# Mutating a nanobody against a Lacticaseibacillus alpha/beta hydrolase

The target was an alpha/beta hydrolase from Lacticaseibacillus, possibly a single domain of it.

Target sequence: MAQQLNLYYDDIHQLALDLYAPRGAAKAGIIMIHGGGWFRGDKRKEADWAKRLNDRDFFVIAPNYRENTAGHWPAPLVDMDRLWTWIQKRDLPFNKRAIAAVGGSAGGNMAVEMAIKYGIPAVSSVAF

Starting nanobody, numbered sequentially like the target: EVQLVESGGGLVQAGGSLRLSCVASGIIDELILMAWYRQPPGNERDWVATILLEMTGYADSVKGRFTVSRDNAKNTLYLQMNSLEPEDTATYYCWDFVNVIWGQGTLVTVSS

This is the structural model for those sequences.
Amino acid sequence: MAQQLNLYYDDIHQLALDLYAPRGAAKAGIIMIHGGGWFRGDKRKEADWAKRLNDRDFFVIAPNYRENTAGHWPAPLVDMDRLWTWIQKRDLPFNKRAIAAVGGSAGGNMAVEMAIKYGIPAVSSVAF
Amino acid sequence: EVQLVESGGGLVQAGGSLRLSCVASGIIDELILMAWYRQPPGNERDWVATILLEMTGYADSVKGRFTVSRDNAKNTLYLQMNSLEPEDTATYYCWDFVNVIWGQGTLVTVSS
């Protein structure tokens, strides 16, 4: 149940992420992208879901991103590209061929866009 | 060792419906994170739908028409495909994301 909070993946925009490691060996990695309605644009409220995924042996990456509140698309997609690069370069304790993206509301849209770009599976659910 | 076998493919007229099944055998883990992909003739394999626990996600091209579901008692993943279009013609593959294994595929042909 190791946590690493507030790791910066983009210093220019001060974008941070949290890592939540399962107790045992991780089966796969999950990028858990917050949405406005459920998470209020802050990765800290995602801890309950991260724990539930950790209990099923998933490694969880919970990033912040520049929110598209003014309709300034595509800044959040650029942030996800930077996040993807950070994940690929960092030594993380799971099979990087096994990464999925999940999220609700705006985070769910981001997850689907990552599925299109990187070929990874995505979930878009109000439960997030 | 997990093995995945898809079934339920076939020829269907546009506007029709089809239900695909993916049965997992050699049980090691539950079917927690599974996905459907499809490969149209002469094209790359595209993501279609995902199920993670009780949560789902869909590619825009199938949203509202396709439904993924799971029956853990039968170790089976389903894809209900409604309002089929000729563009849905493809070989459909089940993917066990955790074990990184594909099924052999089941062909769906949608005629106009």
């Amino acid at each position: 149940m190791a946590q690493q909070l507030n790791l910066y993946y983009d210093d220019i925009h001060q974008l941070a992420l949290d890592l939540y490691a399962p107790r045992g060996a991780a089966k796969a990695g999950i990028i858990m992208i917050h949405g406005g309605g459920w998470f209020r644009g802050d990765k800290r409220k995602e801890a309950d879901w991260a724990k539930r995924l950790n209990d099923r042996d998933f490694f969880v990456i919970a990033p912040n991103y520049r929110e598209n509140t003014a309709g300034h698309w595509p800044a959040p997609l650029v942030d996800m590209d930077r996040l993807w690069t950070w994940i690929q370069k960092r030594d993380l304790p799971f099979n990087k061929r096994a990464i999925a993206a999940v999220g609700g509301s705006a985070g769910g849209n981001m997850a689907v866009e990552m599925a299109i770009k990187y070929g990874i599976p995505a979930v878009s659910s109000v439960a997030f | 060792e997990v093995q995945l076998v898809e079934s339920g493919g076939g020829l269907v007229q546009a506007g029709g419906s089809l239900r695909l099944s993916c049965v997992a055998s050699g049980i090691i883990d539950e079917l927690i994170l599974m996905a459907w992909y499809r490969q149209p003739p002469g094209n790359e394999r595209d993501w279609v739908a995902t199920i993670l626990l009780e949560m789902t996600g869909y590619a825009d091209s199938v949203k509202g028409r396709f439904t993924v579901s799971r029956d853990n008692a039968k170790n089976t993943l389903y894809l209900q495909m409604n309002s089929l279009e000729p563009e849905d013609t493809a070989t459909y593959y089940c993917w066990d994301f955790v074990n990184v294994i594909w099924g052999q595929g089941t062909l769906v042909t949608v005629s106009s």

Every structure and binding outcome here came from computation, and none was measured in an experiment.

Variant 1. M55L changed a residue in the binder's CDR2 that packed against target W49, S125 and F128. Introduced into the starting design, it was a neutral change for predicted binding and was not kept. Leucine still reached W49 and F128, although the S125 contact disappeared, as did a backbone hydrogen bond between binder T56 and target S124. These aromatic residues apparently accepted either hydrophobic side chain.

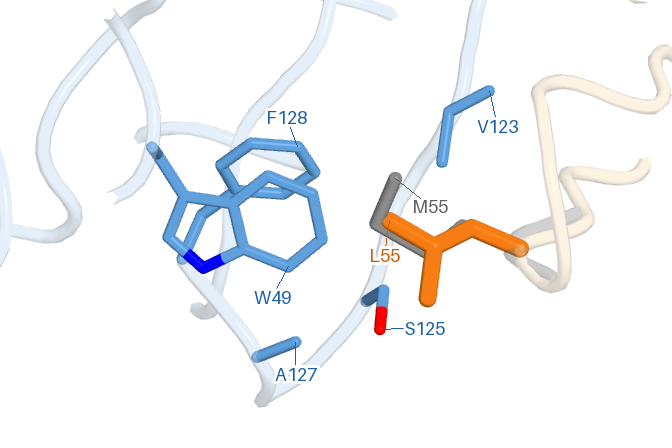
M55L is shown with the old side chain in gray, the new one in orange, and target W49, V123, S125, A127 and F128 in blue. The close-ups each come from a single predicted structure, whose polar contacts are dashed; the description keeps to bonds found in a majority of the models.

Variant 2. T56I replaced the CDR2 threonine whose backbone hydrogen-bonded to that of target S124. Relative to the current lead, still the starting design, it was likely detrimental to binding and was dropped. Isoleucine only grazed target V123 and S124, and the hydrogen bond was gone. Variant 1 had lost that bond without penalty, so the cost may have come from placing a greasy side chain where it found little to bury against.

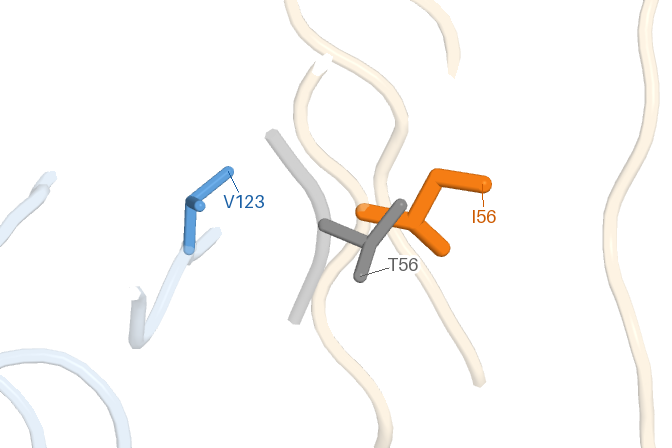
T56I is shown beside target V123.

Variant 3. V98Y enlarged a CDR3 residue that rested on target K27 and F58. The computed verdict was an improved binder, which became the current lead. Tyrosine kept the same partners, while binder L33 gained packing on target P121 and binder F97 on target F58. An aromatic ring can lie against both a phenylalanine and the aliphatic stem of a lysine, and this may have settled the neighboring residues against the target.

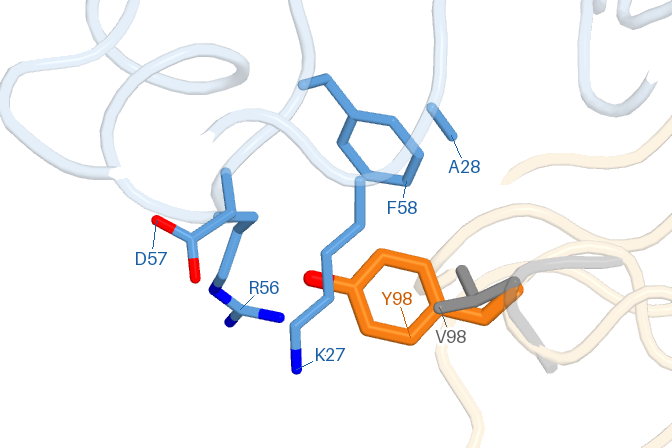
V98Y is shown with target K27, A28, R56, D57 and F58.

Variant 4. M55L was made again, now alongside Y98, with the methionine still touching target W49, S125 and F128. Predicted binding held steady, and the current lead was unchanged. Leucine kept those contacts and added V123 and A127, but the backbone bond from binder T56 to target S124 was again lost. A longer contact list did not amount to a better design.

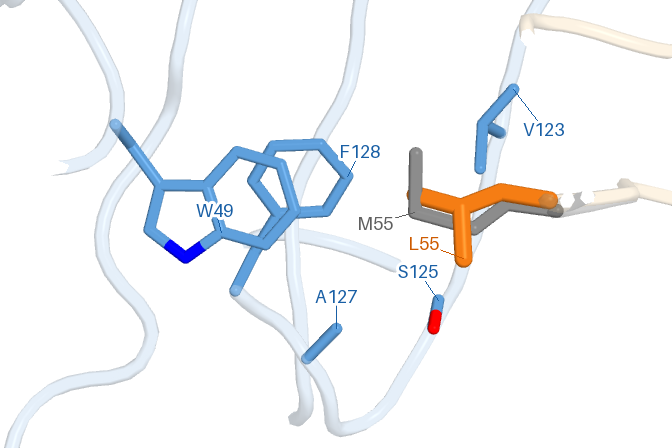
M55L is shown among target W49, V123, S125, A127 and F128.

Variant 5. D29N removed a CDR1 charge that formed a salt bridge with target K27, and W95D replaced a CDR3 tryptophan that packed on target P121. Together they were a large setback for predicted binding and were discarded. No reliable pose emerged, so there were no new contacts to read. Losing the ion pair or putting a carboxylate beside a nonpolar proline could each have hurt, but the two were not separated.

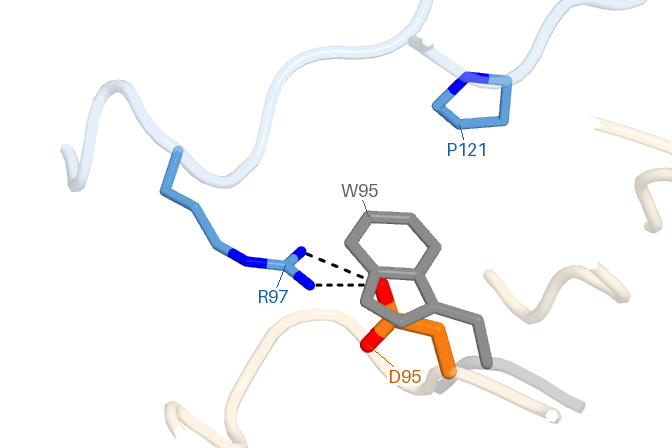
W95D is shown near target R97 and P121.

Variant 6. L52F enlarged a CDR2 residue that lay against target V123. Compared with the current lead, it was likely detrimental to binding and was set aside. The ring reached target I30, L53, F58, V102 and V123, and binder M55 also picked up V123. That looked like a good hydrophobic match, and the contacts did not explain the decline.

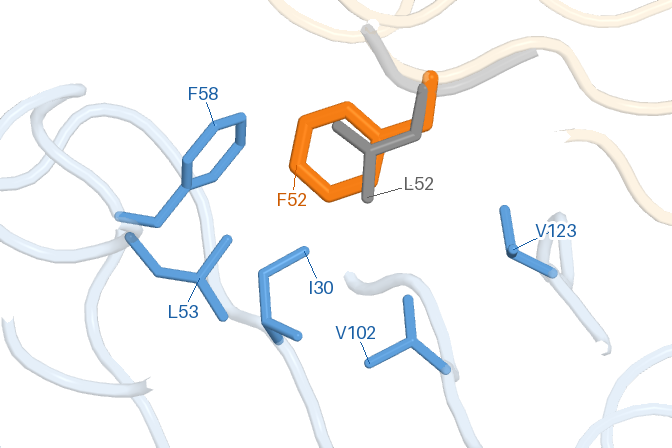
L52F is shown with target I30, L53, F58, V102 and V123.

Variant 7. E30D shortened the CDR1 glutamate that formed a salt bridge with R56, on a target helix. The modelled verdict was an equivalent binder, so E30 stayed. Aspartate made the same salt bridge, probably because the long, flexible arginine could meet either acid.

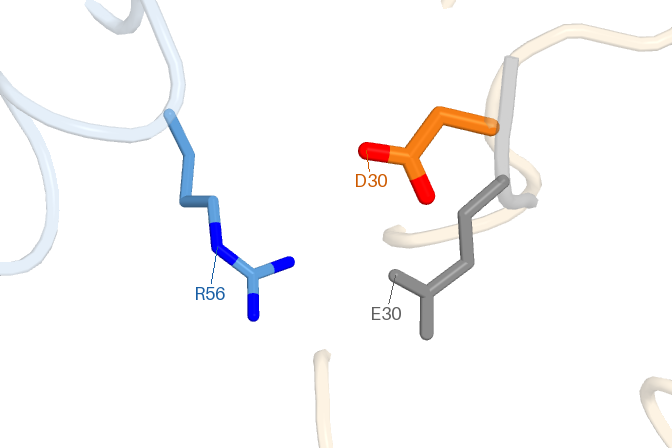
E30D is shown beside target R56.

Variant 8. I32K put a positive charge in CDR1 where isoleucine had packed on target R56 and F58. Predicted binding was much lower, and the mutation was rejected. Lysine still touched F58, hydrogen-bonded to the R56 backbone and formed a salt bridge with target D57. Elsewhere, binder M55 gained target V123 but lost W49, and binder L33 lost target P121. The new polar bonds may not have repaid the cost of stripping water from a charge so close to an arginine and an aromatic ring.

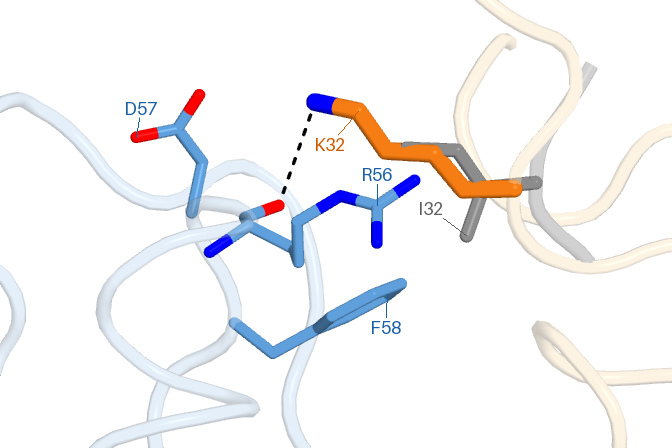
I32K is shown with target R56, D57 and F58.

Variant 9. T56I was repeated in the Y98 background, where the threonine still shared a backbone hydrogen bond with target S124. Introduced here, it was a setback for predicted binding and was again dropped. Isoleucine hardly met target V123 and S124. Binder E30 also lost its salt bridge with R56, L33 its packing on P121, and W47 its packing on V112. Such scattered losses suggested that the whole binder had shifted slightly.

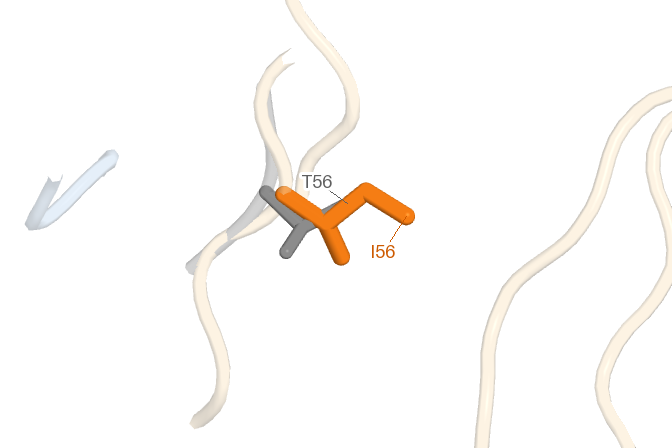
T56I is shown with no target residue close enough to be drawn.

Variant 10. E30D, T50N and W95L were combined. Binder E30 had paired with target R56, and W95 had rested on P121. T50, in CDR2, had packed on target P121, A122 and V123 and hydrogen-bonded to the A122 backbone. The set was predicted to be highly detrimental relative to the current lead and was not kept. No trustworthy pose was found. Since E30D alone had been neutral, suspicion fell on the more polar N50, the smaller L95, or both.

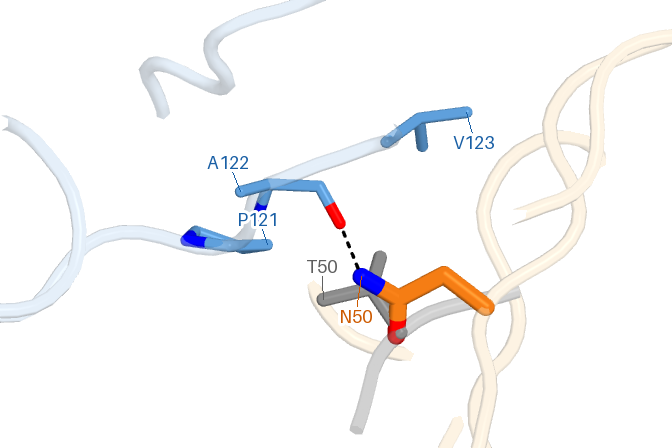
T50N is shown against target P121, A122 and V123.

Variant 11. L33F in CDR1 came with L52F and G57T in CDR2. Binder L33 had packed on target F58 and P121, L52 had packed on V123, and G57 had only brushed the strand from A122 to S124. The computed verdict was an improved binder, and all three mutations entered the current lead. F33 now lay on target F58, A100 and V123, and F52 on target L53 and V123. T57 packed along A122 to S124 and hydrogen-bonded to the S124 backbone. Binder M55 gained V123, while E30 lost its salt bridge and T50 its packing on P121 and V123. Better coverage of the hydrophobic strands plausibly outweighed these losses, but no single mutation could be credited. L52F had been unfavorable alone, so either its new neighbors changed its fit or they made up for it.

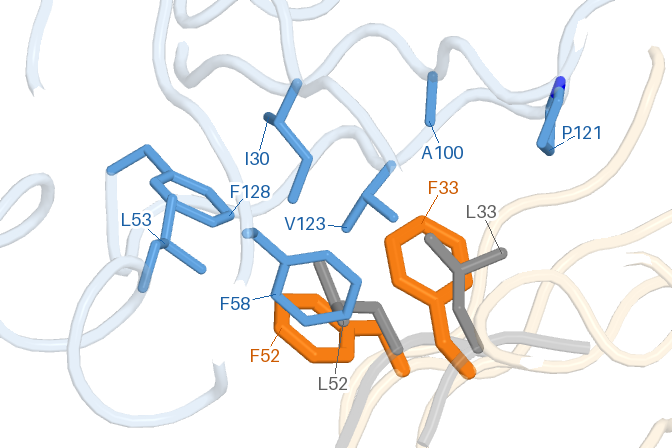
L33F and L52F are shown with target I30, L53, F58, A100, P121, V123 and F128.

Variant 12. I32L, M55N and T57F were made together. Binder I32 by now only skimmed target R56, M55 packed on V123, S125 and F128, and T57 lay along A122 to S124 with its hydrogen bond. Predicted binding fell sharply, and the current lead stood. The model settled on no dependable pose. Asparagine may have been too polar for a site that had accepted methionine and leucine, or phenylalanine too bulky to sit against the strand.

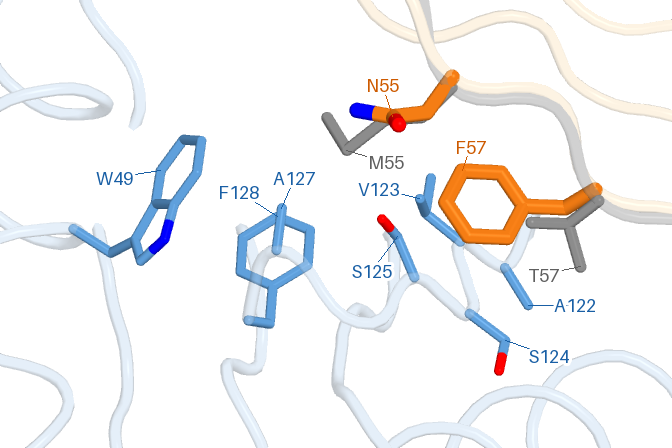
T57F and M55N, laid onto the earlier design's pose, are shown with target W49, A122, V123, S124, S125, A127 and F128.

Variant 13. F33Y was joined by F97V and N99Q in CDR3. Binder F33 had packed on target F58, A100 and V123, F97 had covered A28, F58 and A98 to A100, and N99 had scarcely reached K27. The combination was a severe setback for predicted binding and was discarded. Without a credible pose, the cause remained open. A hydroxyl buried at position 33 or a gap left by the small V97 would each have been costly on this nonpolar surface.

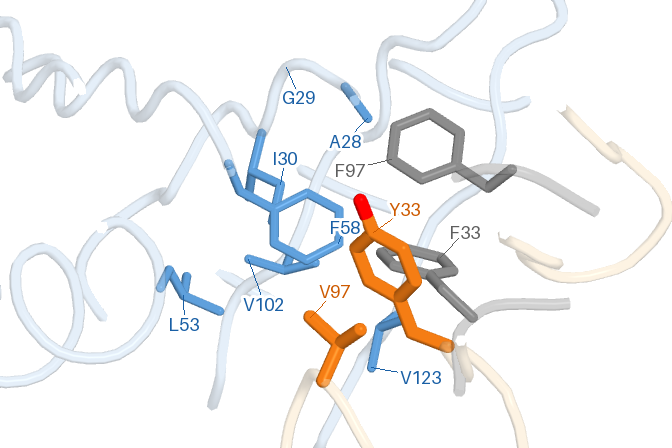
F33Y and F97V are shown with target A28, G29, I30, L53, F58, V102 and V123.

Variant 14. I32V and N99Y altered binder residues that made only glancing contact with target R56 and K27, respectively. Against the current lead, the pair was likely very detrimental to binding and was not adopted. No convincing pose was obtained, and the slight original contacts did not account for so large an effect. One or both positions may have helped to shape the binder's loops.

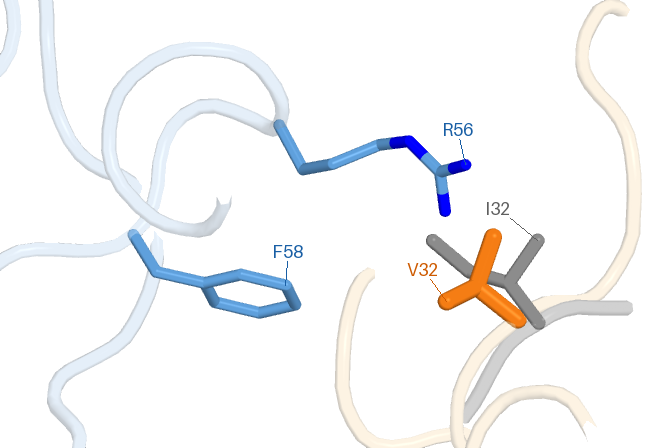
I32V is shown near target R56 and F58.

Variant 15. F97L and V100I both changed CDR3, where F97 had covered target A28, F58, A98, I99 and A100, and V100 had touched A98. The modelled verdict was an improved binder, and both were carried into the current lead. L97 kept A28, A98 and I99, while I100 reached target N95 as well as A98. Binder F33 gained target V102, and Y98 lost a contact with D57. The smaller leucine may have let F33 settle deeper, or the longer isoleucine may have covered the target loop better, but neither was tested alone.

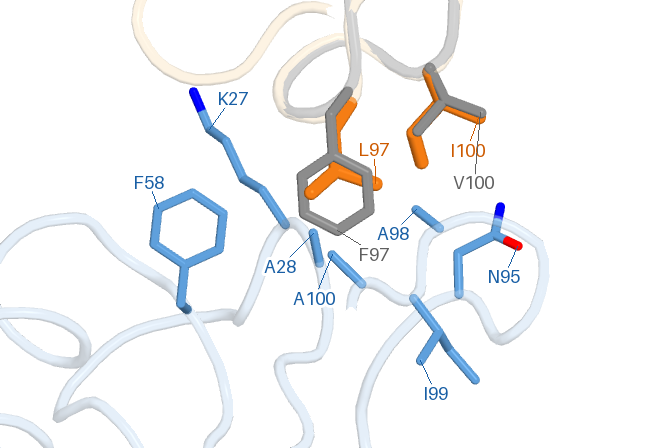
F97L and V100I are shown with target K27, A28, F58, N95, A98, I99 and A100.

Variant 16. L53R replaced a leucine in the binder's CDR2 that lightly touched target R56. Predicted binding was far lower, and the mutation was rejected. No well-defined pose remained to inspect, though repulsion between the two arginines was a reasonable explanation.

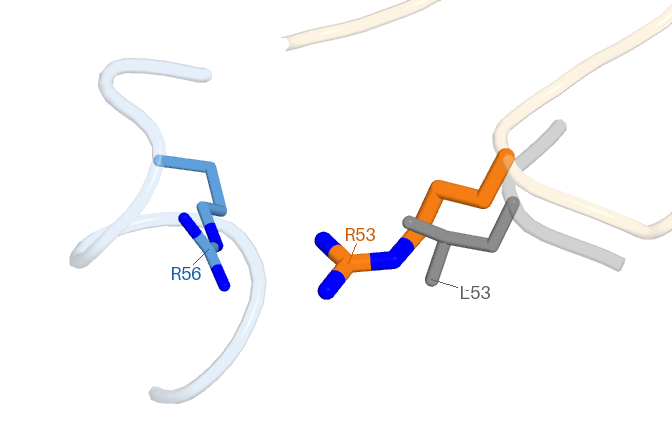
L53R is shown beside target R56.

The best design overall was variant 15, which carried L33F, L52F, G57T, F97L, V98Y and V100I. It was predicted to bind far better than the starting nanobody, with a confidently modelled interface.

Final sequence: EVQLVESGGGLVQAGGSLRLSCVASGIIDELIFMAWYRQPPGNERDWVATIFLEMTTYADSVKGRFTVSRDNAKNTLYLQMNSLEPEDTATYYCWDLYNIIWGQGTLVTVSS

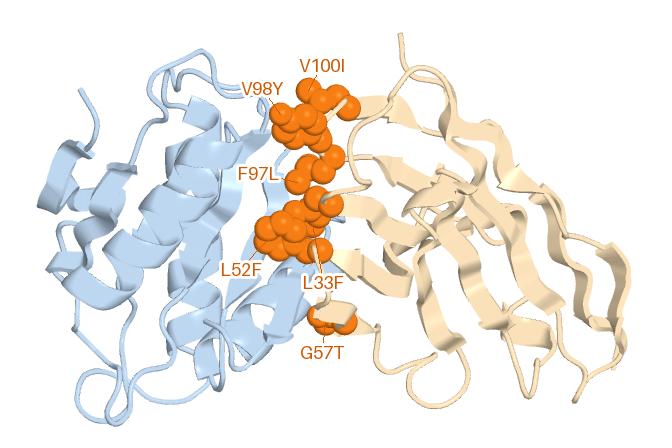
The whole final complex is shown with the target in pale blue, the binder in pale orange, and the side chains that differ from the start as orange spheres.

For this target, the predictions favored hydrophobic coverage of the strand residues I30, F58, A100, V102 and V123. Binder F33 sat at the center of that patch, with F52 beside it on target L53, V123 and F128, although phenylalanine at 52 was favored only in combination. Methionine or leucine suited binder position 55, near F128. In CDR3, the favored arrangement was an aromatic Y98 against target K27 and F58, flanked by aliphatic L97 and I100 around A98. Binder T50 and T57 supplied small side chains and hydrogen bonds to the backbone of target A122 and S124. From the framework, W47 packed on target V112, A115, P121 and A122, and Y37 hydrogen-bonded to the G119 backbone.

The predictions disfavored positive charge at binder positions 32 and 53, near target R56, and isoleucine at binder position 56. Mutations at 29, 50, 95 and 99, as well as M55N, T57F, F33Y, F97V, I32L and I32V, appeared only in combinations that lost the pose, so they warranted caution without being individually ruled out. Overall, the models favored well-fitted nonpolar packing and hydrogen bonds to the target's backbone over added charge.